Designing a nanobody against a bleomycin resistance protein

The target is the bleomycin resistance protein from Roseivirga, possibly a single domain of it.

Target sequence: MTNAKTFSHCSPIFPVPDVQETIDWYVANLGFQVDFKWEEPATYAVMSRDEIKIHFSQRDDDFTPSAVHTALYIFTYDVDNVFEEFKAKGIVTKGPETYDYGMRDFDLTDLNGFRLTFGQSVNH

Starting nanobody, numbered sequentially along the chain: QVQLQESGGGLVQAGGSLRLSCAASGIIGIILLMAWYRQTPGKQRERIAIIFLAGNTRYVDSVKGRFTISRDDAKNTMYLQMNSLIPEDTAVYYCNLVTDGDDDFSEFWGRGTQVTVSS

In silico complex, binder last:
Amino acid sequence: MTNAKTFSHCSPIFPVPDVQETIDWYVANLGFQVDFKWEEPATYAVMSRDEIKIHFSQRDDDFTPSAVHTALYIFTYDVDNVFEEFKAKGIVTKGPETYDYGMRDFDLTDLNGFRLTFGQSVNH
Amino acid sequence: QVQLQESGGGLVQAGGSLRLSCAASGIIGIILLMAWYRQTPGKQRERIAIIFLAGNTRYVDSVKGRFTISRDDAKNTMYLQMNSLIPEDTAVYYCNLVTDGDDDFSEFWGRGTQVTVSS
């Protein structure tokens, strides 16, 4: 019938203990920008870098993200360059690994305990 | 065009309950948050309850345990259940929502509904 795409992108939503603190950390460490924030200090934020958009909403206490599960996988065009950027910020220690499945990636943990993974499809 | 219609206000005796509704129509984009504010004459509008897209809520201390905000996405409607009302809750109550139309953020307000709590 039609070849038109019907999905365009996604925006994960992370409830966090302190939205303003999360904004500051993502700007300083991951190079995100603030596209929108609500209230001062903020209780909701929309942040982006390139095509990646993340929402943060203020959470009541008593939740901690899983330390063992990746919360978000971000594909990148140049995972080694991204790693060097984050290494210069002091937020990563283990460099990217290349797997037989054709992916090269690394992870980090944000200020709130969310595990983020950055990966690149290697040439075939 | 976005329209917000509050309902459910009125006169109630102290100790009583009211349920405010805010029906939204004409929404373009996703609703990031919905909130209830209230205002008494001569004072600034105060945000008393907020519910975010992910479902988490926040309340000011003066209403915690007595008021409950909720949303019904099937009806595009937000509610404020107000229990154990006291005369200090007398105010005009406004609904508010914020939308994101893919980096097009907009804020909307209702016209308000009067709540009067008699002793």

All structures and effects on binding here are a prediction model's presumably reasonable guesses, not measurements.

What happens with F to Y at position 52, in the binder's CDR2, and F to Y at position 105, in CDR3? The variant is a better predicted binder and becomes the working design. Y52 keeps the ring's packing on target T43, Y44, S57 and Q58 and adds hydrogen bonds to T43, including its backbone. Y105 stays on target F36 and V46 but leaves D35. The new bonds plausibly help, though neither edit is tested alone.

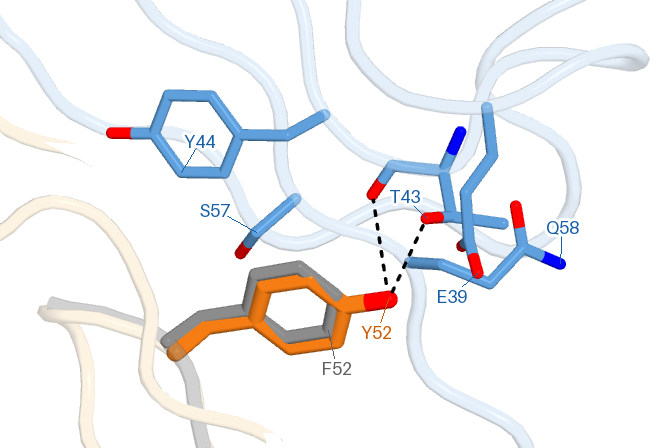
F to Y at position 52 near target T43, Y44, S57 and Q58, with the old side chain gray, the new one orange and target residues blue. Dashes in these pictures mark polar contacts in a single prediction; the text counts only contacts that most of the models share.

What about Y to L at position 52, V to T at position 98 and E to Y at position 107? This is a far poorer predicted binder, so the working design stays. The model cannot place it reliably, leaving its contacts unknown. Leucine lacks the hydroxyl of Y52, and threonine brings polarity where V98 lay against target F36 and W38. Either might hurt, as might a ring where E107 touched target W38.

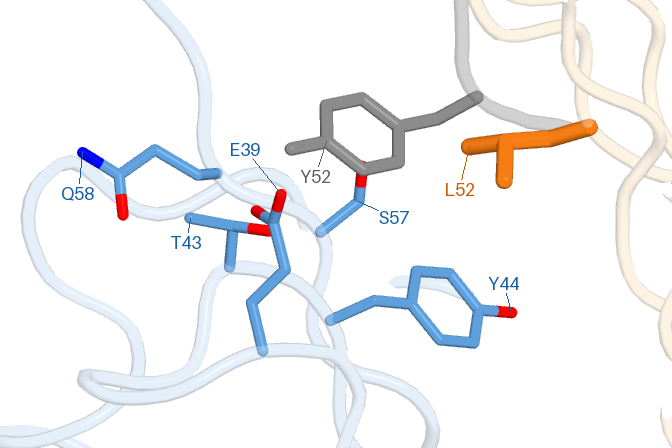
Y to L at position 52, with target T43, Y44, S57 and Q58.

How does CDR2 take A to L at position 54 with N to L at position 56? Predicted binding is poorer, and the edits are dropped. No trustworthy pose emerges. Binder A54 only grazed target I13, P15 and S57, whereas N56 hydrogen-bonded to target S57 and the backbone of Q58. A leucine side chain cannot make those bonds, which may be the cost.

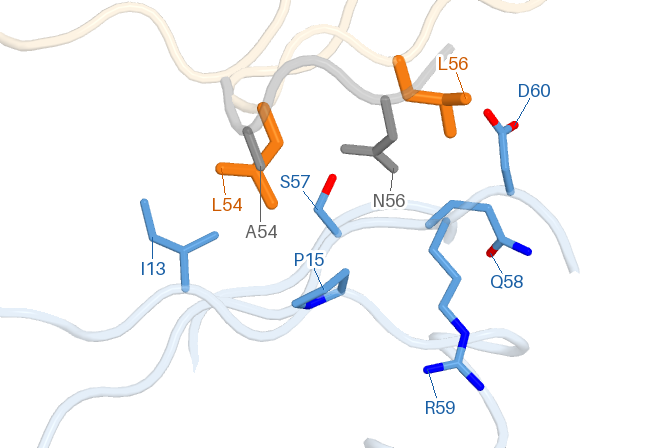
A to L at position 54 and N to L at position 56, with target I13, P15, S57 and Q58.

And N to S at position 56 with D to Y at position 103? The result is a poorer predicted binder, and it is set aside. Binder S56 keeps the bond to the target's Q58 backbone, but both it and Y52 lose touch with target S57. In CDR3, Y103 escapes the like charge of target D35, yet trades a salt bridge with target K53 for plain packing, possibly a bad exchange.

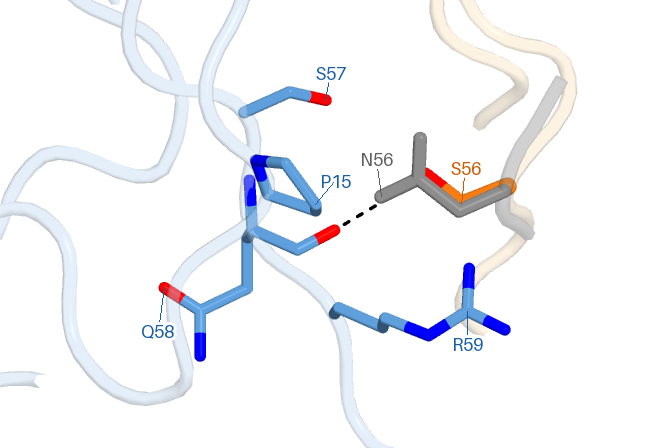
N to S at position 56, with target S57, Q58 and R59.

What follows from L to I at position 53, A to L at position 54 and T to E at position 99? They give a better predicted binder, the new working design. Binder L54 rests against target I13, P15 and S57, and I53 reaches Y44 as well as I13. Position 99 has no lasting contact before or after. Filling this largely nonpolar patch seems to outweigh the packing lost between binder L33 and target Y44, and between binder Y52 and target S57 and Q58. It also suggests that L56 was the trouble in the earlier leucine pair.

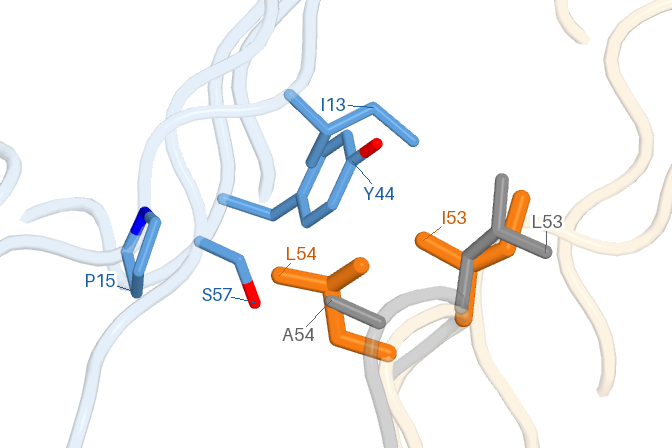
A to L at position 54 and L to I at position 53, with target I13, P15, Y44 and S57.

What do M to R at position 34, in CDR1, and E to A at position 107 do? The variant is a better predicted binder, and both edits are kept. Neither residue at binder position 34 holds a contact with the target, and A107 lies against target W38 as the glutamate did. A small, uncharged group may suit that ring, but the contacts do not explain the gain.

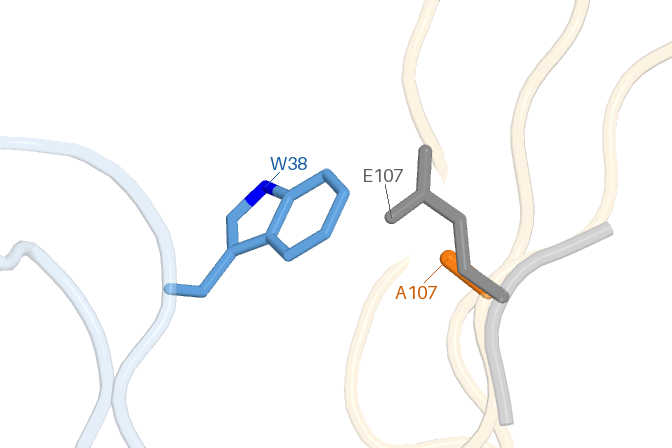
E to A at position 107, with target W38.

How do N to T at position 96 and D to E at position 102, both in CDR3, compare? Predicted binding is about unchanged, so the working design stands. Binder T96 only brushes target W38, where N96 sat against it, while binder Y37 moves into contact with that ring. The longer E102 settles on target H9. These small shifts may cancel.

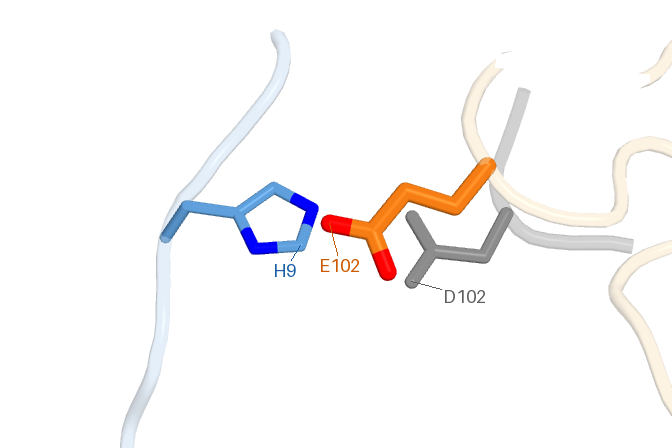
D to E at position 102, with target H9.

What of D to W at position 103 with Y to I at position 105? This makes a poorer predicted binder and is not kept. Binder W103 leans on target K53 without the salt bridge, and I105 retains target F36 and V46 but not D35. Both aromatic replacements for D103 have now accompanied a decline, hinting that the lysine favors an acidic partner.

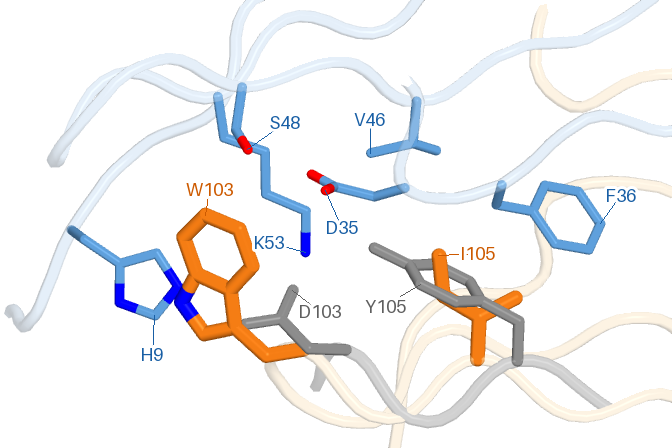
Y to I at position 105 and D to W at position 103, with target D35, F36, V46 and K53.

What comes of N to S at position 56 with G to Y at position 101? A better predicted binder results and takes over as the working design. Binder S56 preserves the bond to the target's Q58 backbone and adds packing on R59. Position 101, in CDR3, stays clear of steady contact, so any effect there is probably indirect. Serine's earlier setback may therefore have come from Y103, although the surrounding design has changed too.

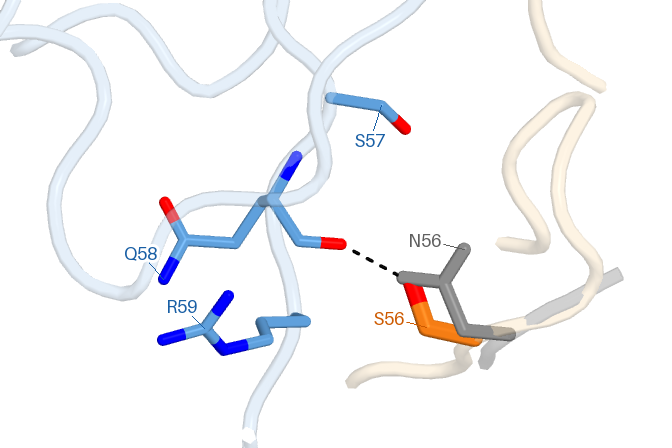
N to S at position 56, with target S57, Q58 and R59.

Where do Y to F at position 52, L to G at position 54 and A to E at position 107 lead? They yield a far poorer predicted binder and are discarded. Binder F52 packs broadly but cannot hydrogen-bond to target T43, and G54 leaves target I13, P15 and S57 uncovered. E107 still touches target W38. A new bond from binder Y37 to target E39 apparently cannot offset these changes.

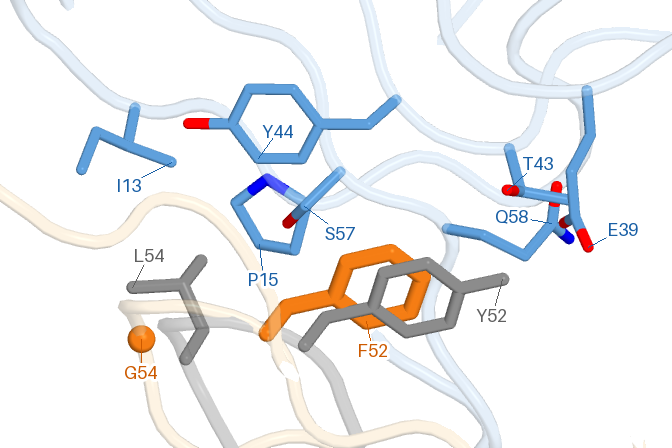
Y to F at position 52 and L to G at position 54, with target I13, P15, T43 and S57.

How about I to D at position 50 with Y to L at position 52? The variant is a poorer predicted binder and goes no further. Binder L52 keeps target Q58 but loses T43. D50 merely skims target T43, and its charge may be unwelcome where I50 lay close to target W38 and E39. Binder Y37 and R47 gain contacts in that region, while binder R58 and A107 lose packing on target D60 and W38, respectively.

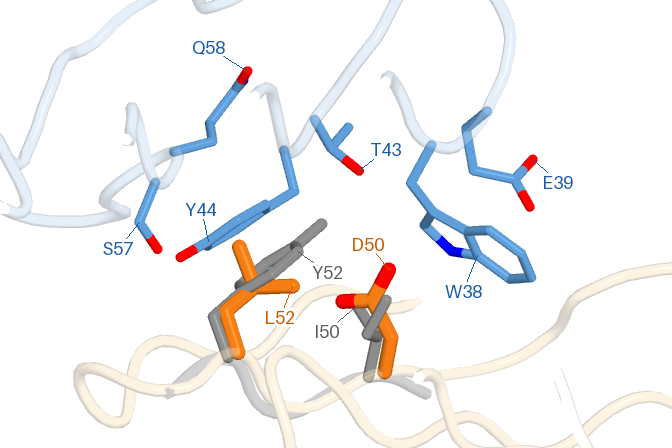
Y to L at position 52 and I to D at position 50, with target W38, E39, T43 and Q58.

What happens in CDR1 with L to T at position 32 and L to F at position 33? Predicted binding is far poorer, and the leucines stay. Binder T32 still meets target Y44, and F33 still meets W38 and Y44. Only the packing of binder L54 on target S57 disappears, which hardly explains so large a drop. Side-chain shape may matter against these rings.

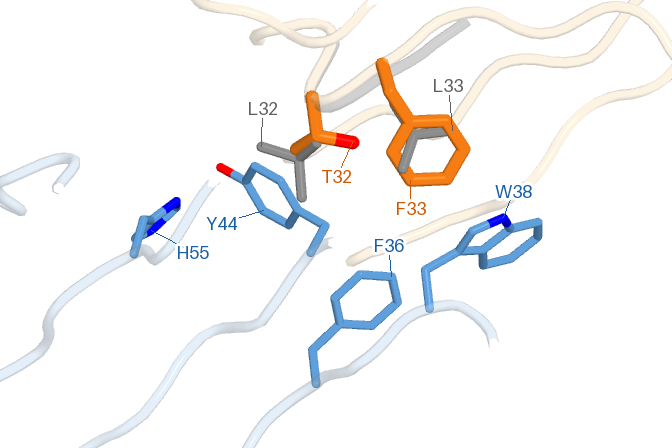
L to F at position 33 and L to T at position 32, with target F36, W38 and Y44.

And L to Y at position 32 with I to N at position 50? The pair gives a far poorer predicted binder and is left behind. Binder Y32 reaches target H55 as well as Y44, while N50, A35, Y37 and R47 gather on target W38. However, binder L54, S56 and D103 lose their packing on target S57, R59 and K53, respectively. The binder seems to shift, gaining in one area at the expense of others.

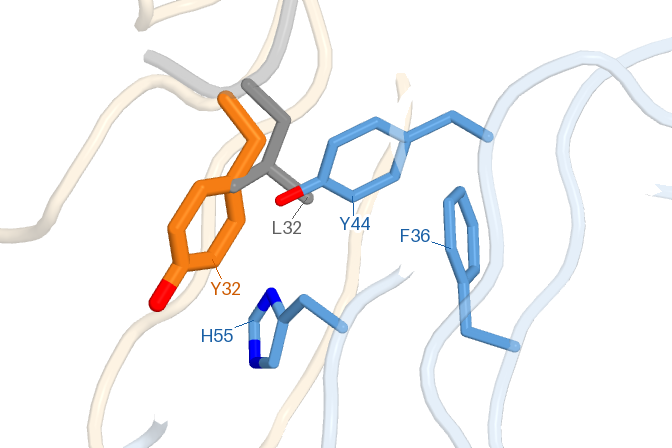
L to Y at position 32, with target F36, Y44 and H55.

What is the effect of Y to D at position 52 with N to R at position 96? It is a poorer predicted binder, leaving the working design unchanged. Binder D52 touches target Y44 and hydrogen-bonds to S57, but gives up T43 and Q58. R96 remains on target W38. Other contacts reshuffle, with packing lost on target R59 and D60. A short acid probably cannot replace a ring carrying a hydroxyl.

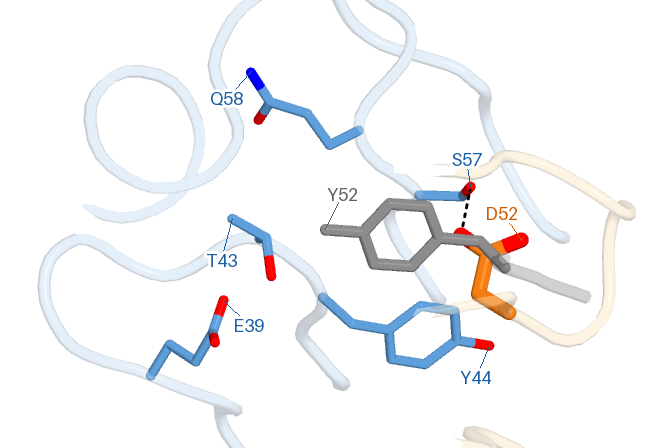
Y to D at position 52, with target T43, Y44, S57 and Q58.

How do L to M at position 33, I to Y at position 50 and L to W at position 54 fare? Together they make a far poorer predicted binder, and none is retained. Binder M33 keeps leucine's partners and Y50 meets target W38, but W54 swaps target P15 and S57 for Y44. Binder R47 loses its salt bridge with target E39, and Y52 comes away from target T43. The added bulk may push the interface out of alignment.

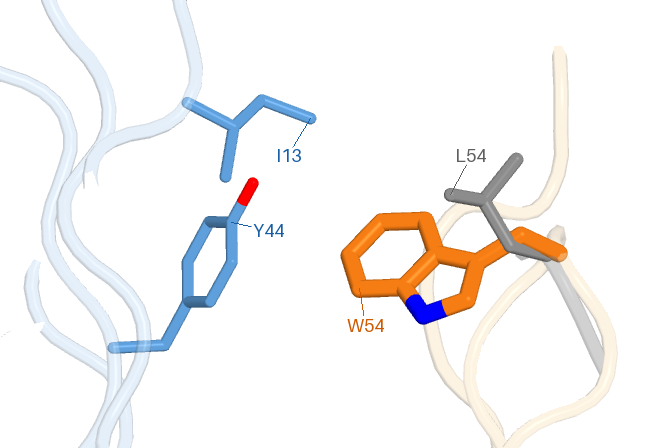
L to W at position 54, with target I13 and Y44 and the old binder overlaid on the new pose.

What about I to M at position 50, I to E at position 53 and L to E at position 54? This variant is a far poorer predicted binder and is rejected. Its placement is too uncertain to read contacts from. Binder I53 and L54 covered target I13, P15 and Y44, and neighboring negative charges are probably a costly match for that nonpolar surface.

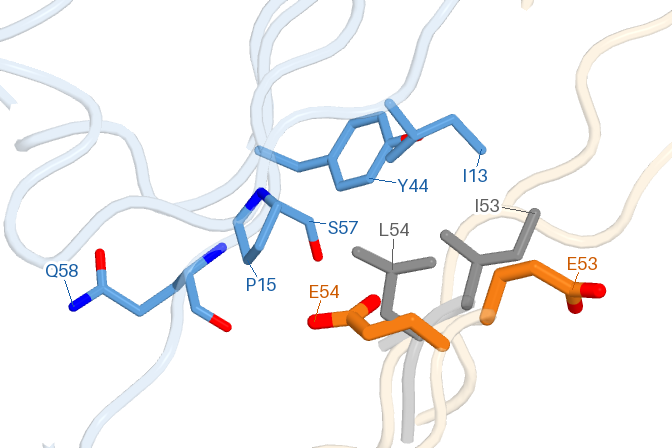
L to E at position 54 and I to E at position 53, overlaid on the earlier design's pose, with target I13, P15 and Y44.

What do L to Q at position 54 and Y to T at position 105 bring? Predicted binding is far poorer, so the working design holds. Binder Q54 keeps only target P15, T105 keeps only target F36, and I53 slips off target Y44. Binder L32 and D103 pick up target H55 and H9, respectively, but this seems too little to replace the lost hydrophobic packing.

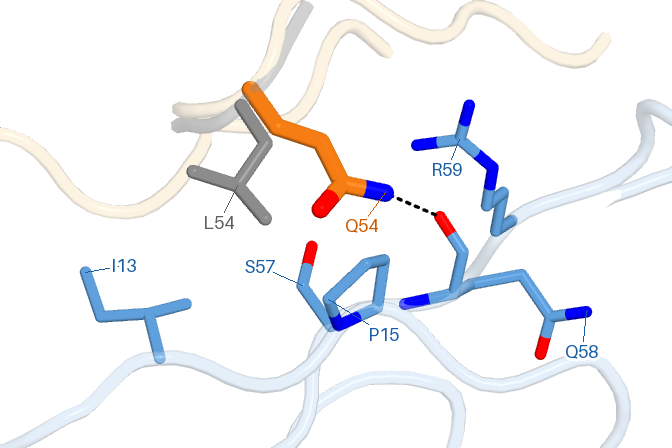
L to Q at position 54, with target I13, P15 and S57.

What happens with L to W at position 32 and D to H at position 100? The outcome is a far poorer predicted binder, and neither edit is adopted. The model finds no dependable pose. Binder L32 sat against target Y44, where tryptophan may be too large, while D100 was only lightly touching target H55. The cause remains uncertain.

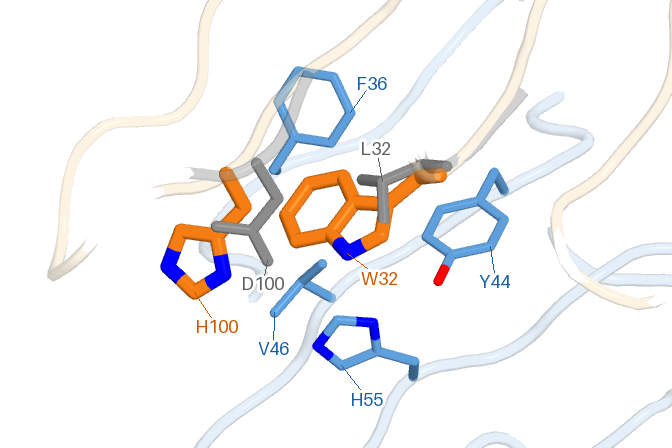
L to W at position 32 and D to H at position 100, with target F36, Y44 and H55.

The best design overall is a far better predicted binder than the start, with a confidently modelled interface. It carries forward R34, Y52, I53, L54, S56, E99, Y101, Y105 and A107.

Final sequence: QVQLQESGGGLVQAGGSLRLSCAASGIIGIILLRAWYRQTPGKQRERIAIIYILGSTRYVDSVKGRFTISRDDAKNTMYLQMNSLIPEDTAVYYCNLVEDYDDDYSAFWGRGTQVTVSS

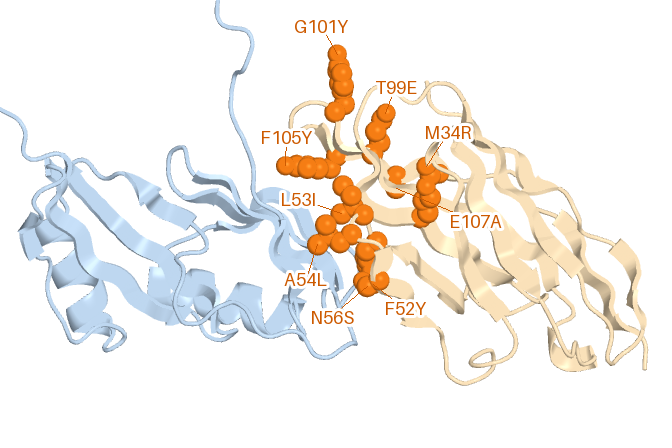
The final complex, with the target pale blue, the binder pale orange and side chains that differ from the start as orange spheres.

Because edits came in groups, what this target wants is inferred rather than isolated. The predictions favor moderately sized hydrophobic side chains on its nonpolar surface: binder I53 and L54 over target I13 and P15, and binder L32, L33 and V98 against the rings of target F36, W38 and Y44. Binder N96 and the small A107 also border target W38, and Y105 covers target F36 and V46.

Around that surface, they favor tyrosine at binder position 52 to pack and hydrogen-bond with target T43, and a small polar residue at 56 for the target's Q58 backbone. Charges are complementary: binder R47 faces target E39, binder R58 faces target D60, and binder D103 lies by target K53. The predictions disfavor glycine, polar residues or tryptophan at binder position 54, rings at 32 or 103, smaller residues at 105, and replacing I50 or Y52. New contacts offer little when established packing and polar bonds are lost to make them.